The target is a DUF6894 domain-containing protein from Hyphomicrobiales: MARYFFDVIDGETRIDTVGTECGSPEEARAEAIVTAGEMVRDALRHFRESSEWQMIVRDEERRPFLNLRFSAEPALP

The starting binder is a nanobody of 113 residues: DVQLVESGGGLVQPGGSLRLSCAASESIVSFISVAWYRQGPGEQRELVAVIRVTGKTYYADSVKGRFTISRDNAKNMVYLLMSNLRPEDTAVYYCNRDDRDPWGQGTQVTVSS

The two are predicted to dock like this:
């Protein structure tokens, strides 16, 4: 078991100070994807002109383990 | 900044039940987690229960099986249902997002015969 932290950057930085315990790196990756999906689905801010949403998953030493990115941009004519 | 307002505390006998409420000023799914904490007289604030944006929950060992954290996203509410209360559960209870300032006033729970 190890603890992972899911920091979010969406125009502002939101630090995950609580974290969650996962039994494996594969489990941590799955938790990050599901977490990101829930947050992006709710976020009205992702439909502004150009928007980017990021999650940095960090280990117990706060070292980056996984980076997820979601972006939306207007289509060019 | 986000405001979280606690309510529902009171005086209850041992073995009783109480439901605490936490009202958020914005969508609770914009937070990675919302958690209940408590601070007893002369004690440090301790984590009691967490609900993550996925709905996954975590409980301190001292309250497992007795407390249930839940949420209502449509109402921007988080709840703590406390059952089989004991005198050692007496504390000011706070809800907070991601263990960050600012903290609310809290709600007092007193378990006494």
């Amino acid at each position: 078991m190890a603890r992972y932290f899911f920091d979010v950057i969406d125009g502002e930085t939101r630090i995950d100070t609580v974290g969650t315990e996962c039994g494996s790196p594969e489990e941590a990756r799955a938790e990050a994807i599901v977490t990101a999906g829930e947050m992006v689905r709710d976020a009205l801010r992702h439909f502004r002109e150009s928007s980017e949403w990021q999650m940095i998953v960090r280990d117990e030493e706060r070292r980056p383990f996984l980076n997820l990115r979601f972006s939306a941009e207007p289509a060019l004519p | 900044d986000v405001q979280l307002v606690e309510s529902g505390g009171g005086l209850v006998q041992p073995g009783g039940s109480l439901r605490l409420s936490c009202a958020a000023s914005e969508s609770i799914v914009s937070f990675i987690s919302v958690a209940w904490y408590r601070q007893g007289p002369g004690e440090q604030r301790e984590l009691v229960a967490v609900i993550r944006v996925t709905g996954k929950t975590y409980y301190a060992d001292s309250v497992k099986g007795r407390f249930t954290i839940s949420r209502d996203n449509a109402k921007n509410m988080v709840y703590l249902l406390m059952s089989n209360l004991r005198p050692e559960d007496t504390a000011v209870y706070y809800c907070n997002r991601d263990d960050r300032d600012p903290w609310g006033q809290g709600t007092q729970v007193t378990v006494s015969s």

Residues are numbered sequentially along each chain, not by an antibody scheme. The site on the target includes a helical face, where acidic Glu27, Glu31, Glu38 and Asp42 accompany Val34, Thr35 and Met39. It also takes in the strand residues Phe6 and Val8, and a stretch of strand and loop from Arg14 to Glu21.

The binder initially meets this surface with its CDR1 and CDR2 loops. Each mutant is made from the best design so far, called the current lead, and compared with it. All structures and binding effects here come from computation and would have to be confirmed by experiment.

## Ser27Tyr + Thr54Ala + Asp99Leu

Would you expect Ser27Tyr + Thr54Ala + Asp99Leu to destabilise the binder–target complex? Yes, the complex is predicted to be destabilised, and the starting design remains the current lead.

In the lead, binder Ser27 hydrogen-bonds to target Asp42, binder Thr54 rests against target Val34 and Thr35, and binder Asp99 in CDR3 grazes target Thr17. The mutant cannot be placed reliably on the target. A bulky tyrosine may spoil the hydrogen bond, and alanine offers the helix less surface, but the three effects cannot be separated.

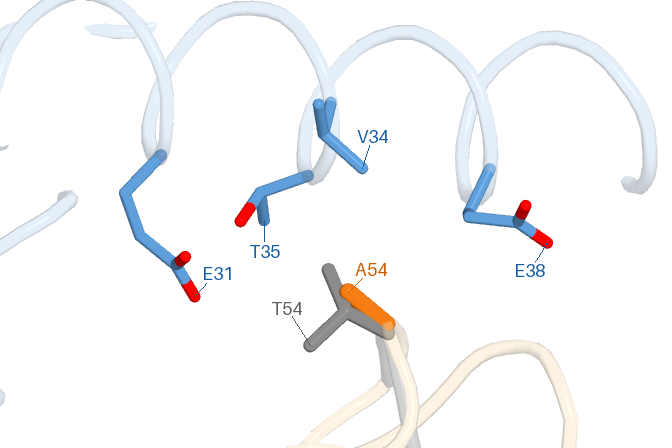
Thr54Ala is laid onto the lead's pose, with the old side chain gray, the new one orange, and target Glu31, Val34, Thr35 and Glu38 blue. These views use one predicted model apiece and draw its polar contacts as dashes; the text follows the consensus of the predictions, so the two can differ.

## Tyr58Ala

Does Tyr58Ala do anything to binding at all? Not really, it is predicted to be neutral, so the lead keeps its tyrosine.

Neither side chain at this CDR2 position has a lasting contact with the target, which may be why the ring is dispensable. Binder Arg52 picks up contact with target Phe6, a salt bridge to Glu31 and a hydrogen bond to Thr35, yet these bring no overall advantage.

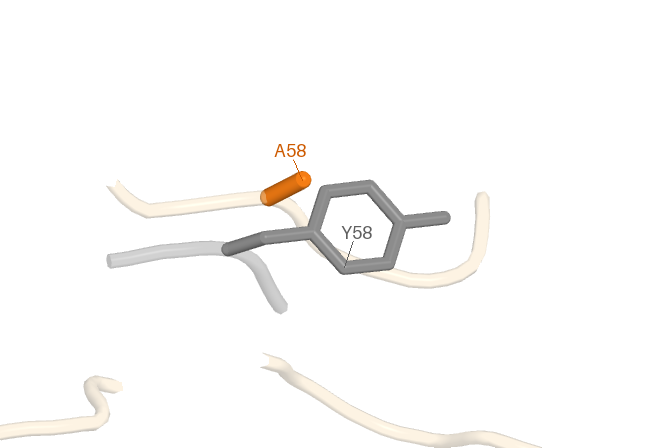
Tyr58Ala is shown with no target residue near enough to draw.

## Asp98Leu

Will the target be bound less tightly after Asp98Leu? Yes, less tightly according to the prediction, and the replacement is dropped.

Binder Asp98 in CDR3 only brushes target Thr17, but with leucine there, no dependable binding arrangement emerges. So faint a contact does not explain the loss. The aspartate might instead support the shape of its own loop.

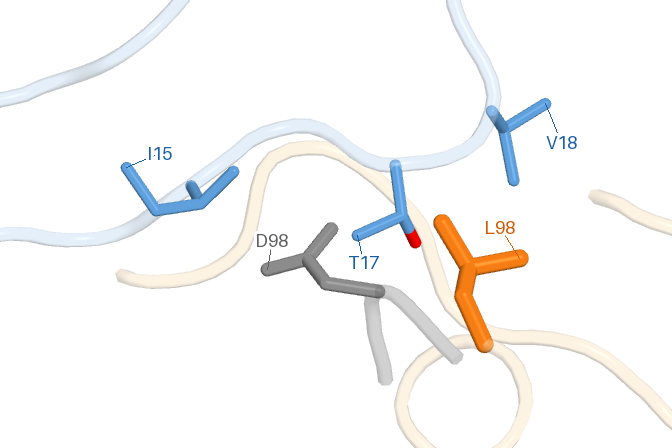
Asp98Leu is shown beside target Ile15, Thr17 and Val18.

## Arg52Phe + Lys56Leu + Asp99Leu

After Arg52Phe + Lys56Leu + Asp99Leu, does the binder bind the target more or less avidly? Less avidly, the prediction suggests, so the current lead stands.

Binder Arg52 in CDR2 forms a salt bridge with target Asp16, hydrogen-bonds to the backbone of Gly19, and lies against Gly19 and Thr20. Binder Lys56 and Asp99 make only glancing contacts. All three charged side chains become hydrophobic, and the mutant's position on the target is uncertain. Phenylalanine cannot supply arginine's polar bonds, a plausible cause that this mutant does not isolate.

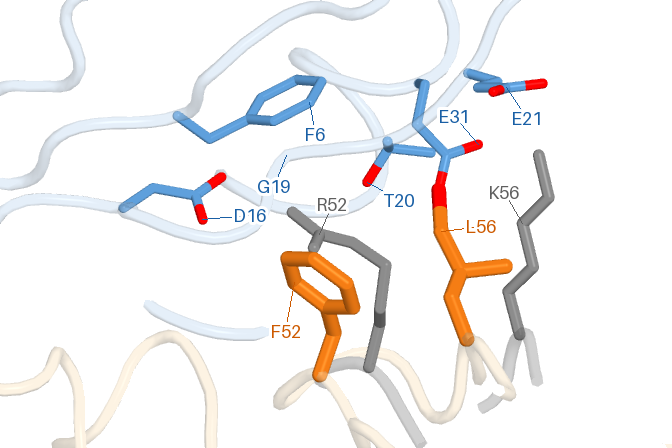
Arg52Phe and Lys56Leu are shown among target Phe6, Asp16, Gly19, Thr20, Glu21 and Glu31.

## Val29Ser + Ile32Leu + Val34Met

Does Val29Ser + Ile32Leu + Val34Met leave binding unchanged? No, predicted binding goes up, and all three CDR1 replacements enter the current lead.

Binder Ser29 sits against target Asp42 as the valine did, and a small polar group may suit that acid better. Binder Leu32 keeps the isoleucine's contacts with target Val8, Asp16 and Met39 and also reaches Phe6, suggesting that its different branching fits this largely hydrophobic patch. Binder position 34 has no persistent target contact before or after.

Elsewhere, binder Val53 now meets target Glu38, and binder Tyr58 hydrogen-bonds to target Thr20. No single replacement can take the credit.

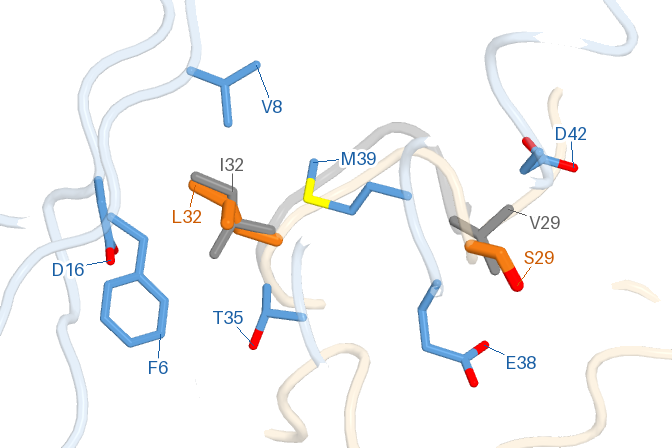
Ile32Leu and Val29Ser are shown with target residues including Phe6, Val8, Asp16, Met39 and Asp42.

## Ser27Asn + Leu32Asn + Val53Arg

Is it true that Ser27Asn + Leu32Asn + Val53Arg would leave binding to the target unaffected? No, computed binding would drop sharply, and the mutant is set aside.

The replacements alter the binder's hydrogen-bond partner for target Asp42, its leucine on the hydrophobic patch, and its valine against target Thr35 and Glu38. No trustworthy complex results. Asparagine is probably too polar for the patch and arginine may be too large beside the helix, though their shares of the loss are unknown.

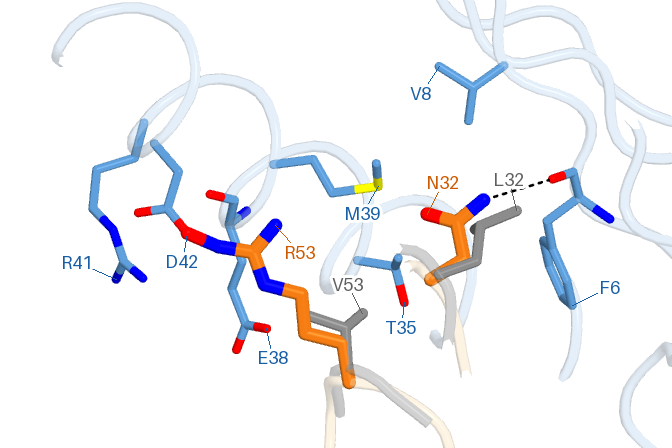
Val53Arg and Leu32Asn are shown with target residues including Phe6, Val8, Thr35, Glu38 and Met39.

## Arg52Glu

Would you expect Arg52Glu to destabilise the complex? Yes, the modelled complex is greatly destabilised, so arginine stays.

In the current lead, binder Arg52 pairs with target Asp16 and lies against Gly19. With glutamate, the binder finds no convincing placement. Reversing the charge would turn a salt bridge into a meeting of two acids, so repulsion probably adds to the loss of arginine's reach and hydrogen-bond donors.

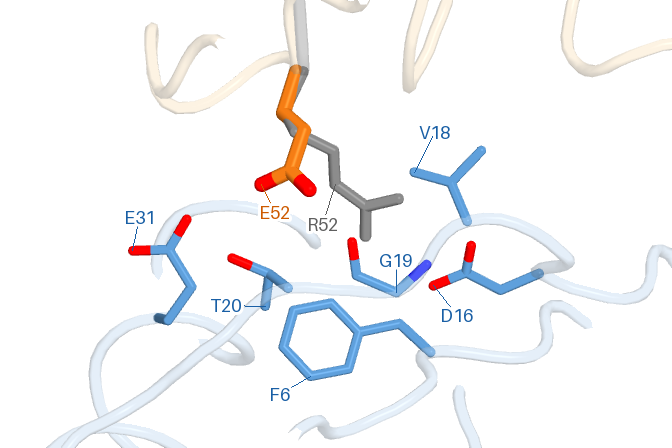
Arg52Glu is laid onto the lead's pose near target Phe6, Asp16, Val18, Gly19, Thr20 and Glu31.

## Thr54Ser

Does Thr54Ser do anything to binding at all? Yes, it is predicted to strengthen it greatly, and this mutant becomes the current lead.

Binder Thr54 in CDR2 hydrogen-bonds to target Glu31 and presses against Glu31, Val34 and Thr35. Serine, which lacks threonine's methyl group, keeps the hydrogen bond but gives up that packing. Target Thr20 gains a hydrogen bond from binder Arg52 and contact with binder Lys56, while losing its bond to binder Tyr58. Binder Val53 lets go of target Glu38.

One reading is that the hydroxyl is the useful part, and removing the methyl lets the loop settle more comfortably. The earlier alanine lacked that hydroxyl, although it came with other replacements.

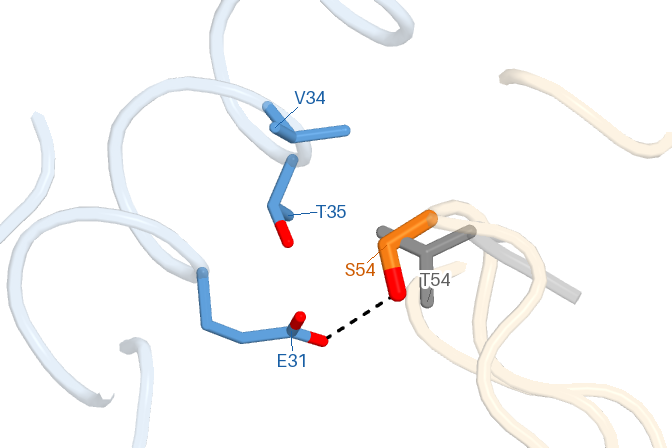
Thr54Ser is shown beside target Glu31, Val34 and Thr35.

## Leu32Thr

Will the target be bound less tightly after Leu32Thr? Yes, it is expected to be held less tightly, and leucine is retained.

Binder Leu32 touches target Phe6, Val8, Asp16 and Met39, whereas threonine reaches only Phe6 and Met39. The shorter, more polar side chain seems to fill the patch poorly. CDR2 contacts also shift, with binder Arg52 gaining a salt bridge to target Glu31 but losing its hydrogen bond to Thr20.

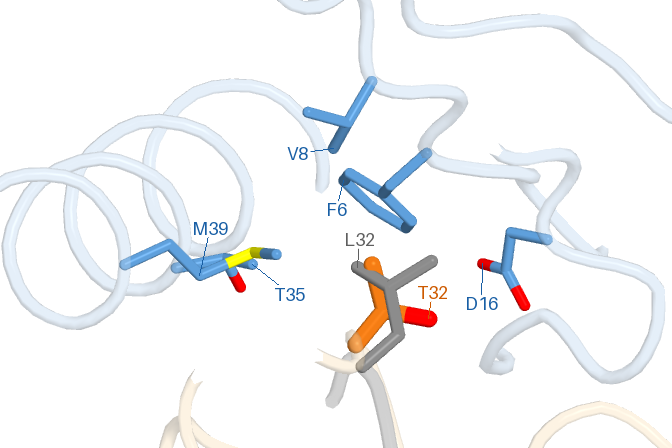
Leu32Thr is shown with target Phe6, Val8, Asp16, Thr35 and Met39.

## Arg100Gln

After Arg100Gln, does the binder bind more or less avidly? Apparently neither; predicted binding looks unchanged, and the current lead stays as it is.

Binder Arg100 in CDR3 only skims target Arg14, and glutamine makes no sustained contact. Removing a positive charge near another might sound helpful, but these two seem too loosely associated for it to matter.

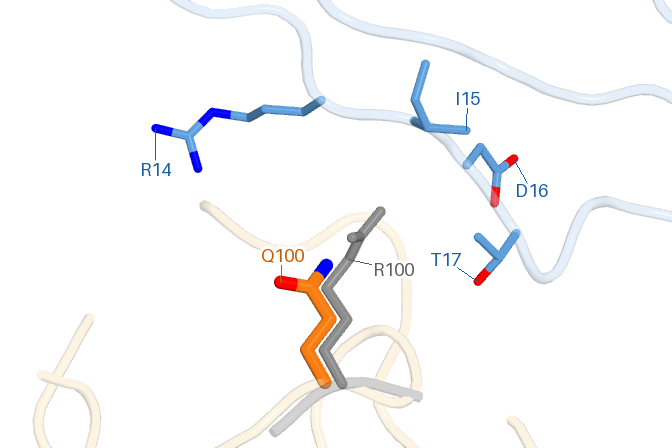
Arg100Gln is shown near target Arg14, Ile15, Asp16 and Thr17.

## Ser29Asn + Arg52Gln + Asp98Leu

Does Ser29Asn + Arg52Gln + Asp98Leu leave binding unchanged? No, computed binding goes down steeply, and none of the three is kept.

In the lead, binder Ser29 touches target Asp42, binder Arg52 bonds to target Asp16, Gly19 and Thr20, and binder Asp98 lies at the fringe of target Thr17 and Val18. The mutant has no well-defined bound arrangement. Neutral glutamine cannot form the salt bridge, and Asp98Leu was already unfavorable alone, so several losses may combine.

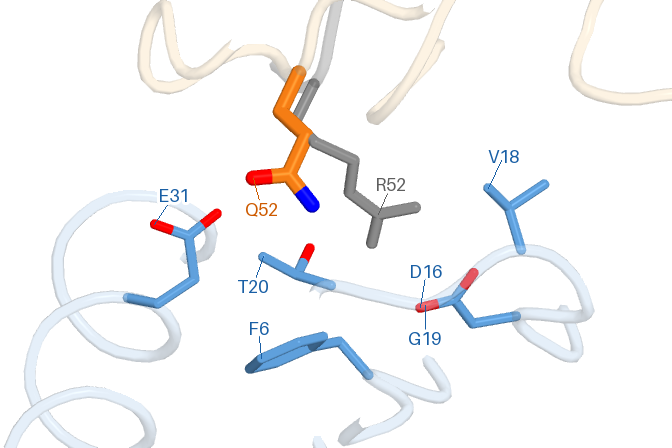
Arg52Gln is laid onto the lead's pose near target Phe6, Asp16, Val18, Gly19, Thr20 and Glu31.

## Ser29Tyr

Is it true that Ser29Tyr would leave binding unaffected? No, binding is predicted to drop, so serine remains.

The binder's new tyrosine preserves the serine's contact with target Asp42 and adds both packing and a hydrogen bond with target Arg41. These contacts do not account for the decline. Perhaps accommodating a large ring here costs more than the added interactions return.

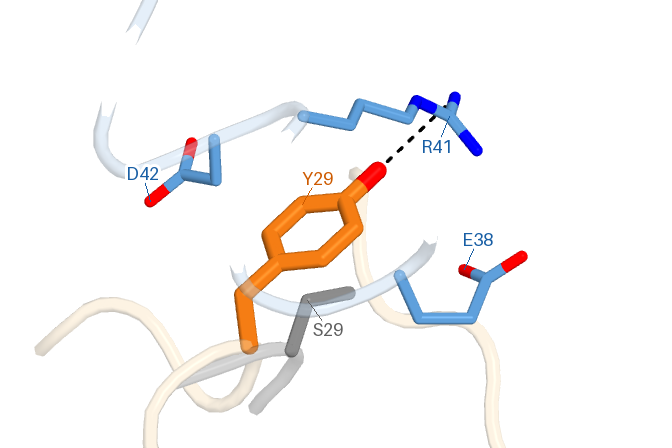
Ser29Tyr is shown beside target Glu38, Arg41 and Asp42.

## Tyr58Ala in a different background

Would you expect Tyr58Ala to destabilise the complex formed by the current lead? No, the complex is predicted to be stabilised, and Ala58 is carried forward.

Binder Tyr58 now just grazes target Arg3, and alanine has no lasting target contact. Binder Arg52 exchanges its hydrogen bond to target Thr20 for packing against it, which hardly explains the gain. The same replacement was neutral before the changes in CDR1 and at position 54, so its effect appears to depend on the rest of the binder.

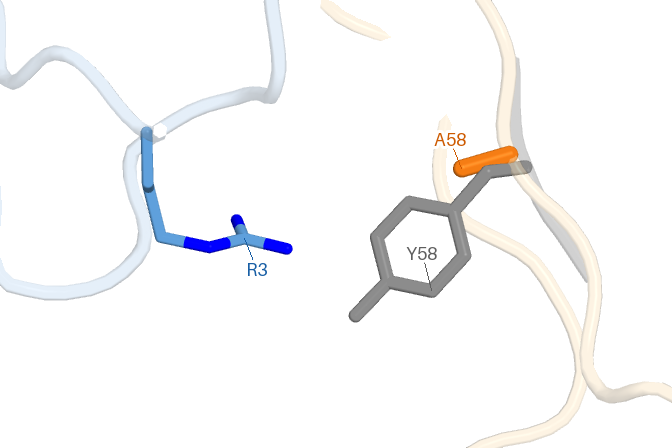
Tyr58Ala is shown near target Arg3.

## Ser29Arg + Arg52Lys + Val53Thr

Does Ser29Arg + Arg52Lys + Val53Thr do anything to binding at all? Yes, it severely weakens predicted binding, and the mutant is discarded.

Binder Arg29 still touches target Asp42 but brings a positive charge close to target Arg41. Binder Lys52 hydrogen-bonds to target Thr20 and the Gly19 backbone, yet loses the Asp16 salt bridge despite keeping its charge. Binder Thr53 meets target Glu38 instead of Thr35 and Met39, and binder Lys56 loses contact with target Glu31. Any of these could contribute.

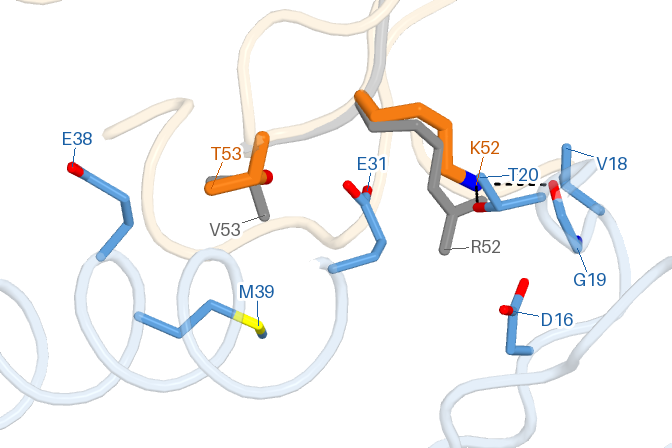
Arg52Lys and Val53Thr are shown with target residues including Asp16, Gly19, Thr20, Glu38 and Met39.

## Lys56Gly

Will the target be bound less tightly after Lys56Gly? Yes, far less tightly in the prediction, so lysine stays.

Although marginal in the starting design, binder Lys56 in CDR2 now forms a salt bridge with target Glu27, hydrogen-bonds to the Glu21 backbone, and lies along Thr20 and Glu31. Glycine loses all of this. Binder Arg52 also parts from target Gly19, and binder Val53 from target Met39, suggesting that the missing side chain or a more flexible backbone unsettles the loop.

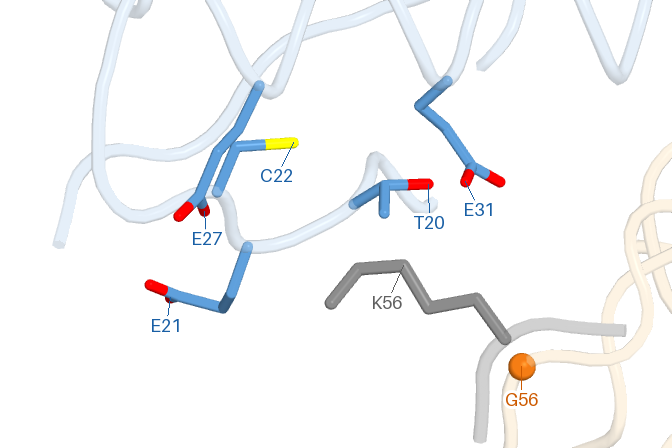
Lys56Gly is shown with target Thr20, Glu21, Cys22, Glu27 and Glu31.

## Val53Ile

After Val53Ile, does the binder bind the target more or less avidly? Less avidly, it seems from the prediction, and the current lead keeps valine.

Isoleucine preserves the valine's contacts with target Thr35 and Met39 and adds Glu38, but binder Ser27 loses its hydrogen bond to target Asp42. The extra carbon may nudge the binder on the helix, gaining one contact at the expense of another.

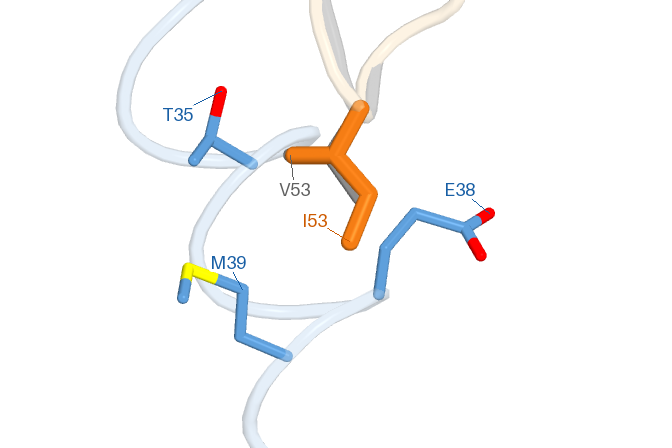
Val53Ile is shown against target Thr35, Glu38 and Met39.

## What this target wants

The best design overall carries Val29Ser + Ile32Leu + Val34Met + Thr54Ser + Tyr58Ala. Its interface is modelled with confidence, and it is predicted to bind far better than the starting nanobody.

Its sequence is: DVQLVESGGGLVQPGGSLRLSCAASESISSFLSMAWYRQGPGEQRELVAVIRVSGKTAYADSVKGRFTISRDNAKNMVYLLMSNLRPEDTAVYYCNRDDRDPWGQGTQVTVSS

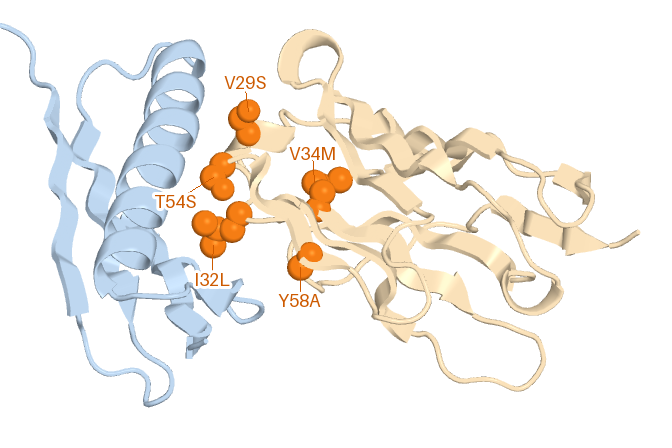
The whole final complex is shown with the target pale blue, the binder pale orange, and side chains that differ from the start as orange spheres.

The predictions favor an interface carried by CDR1 and CDR2. In CDR2, they favor two long, positive side chains: Arg52 for target Asp16 and the Gly19 backbone, and Lys56 for target Glu27 and the Glu21 backbone. Between them, compact residues suit the helix, with Val53 against target Thr35 and Met39, and Ser54 offering a hydroxyl to target Glu31 and, in the final complex, touching target Val34.

In CDR1, they favor hydrophobic Leu32 on the target patch around Phe6 and Met39, and small polar Ser27 and Ser29 beside target Asp42. The backbone of binder Ser30 adds a hydrogen bond to target Arg14. At the edge of the interface, binder position 58 needs no ring, and alanine is preferred in the final background.

The predictions argue against replacing binder Arg52 (even lysine, tried alongside other replacements, missed the salt bridge) and against stripping away the Lys56 side chain. They also disfavor a short polar residue at binder position 32, extra bulk at 29, 53 or 54, and leucine at 98, even though that position scarcely meets the target.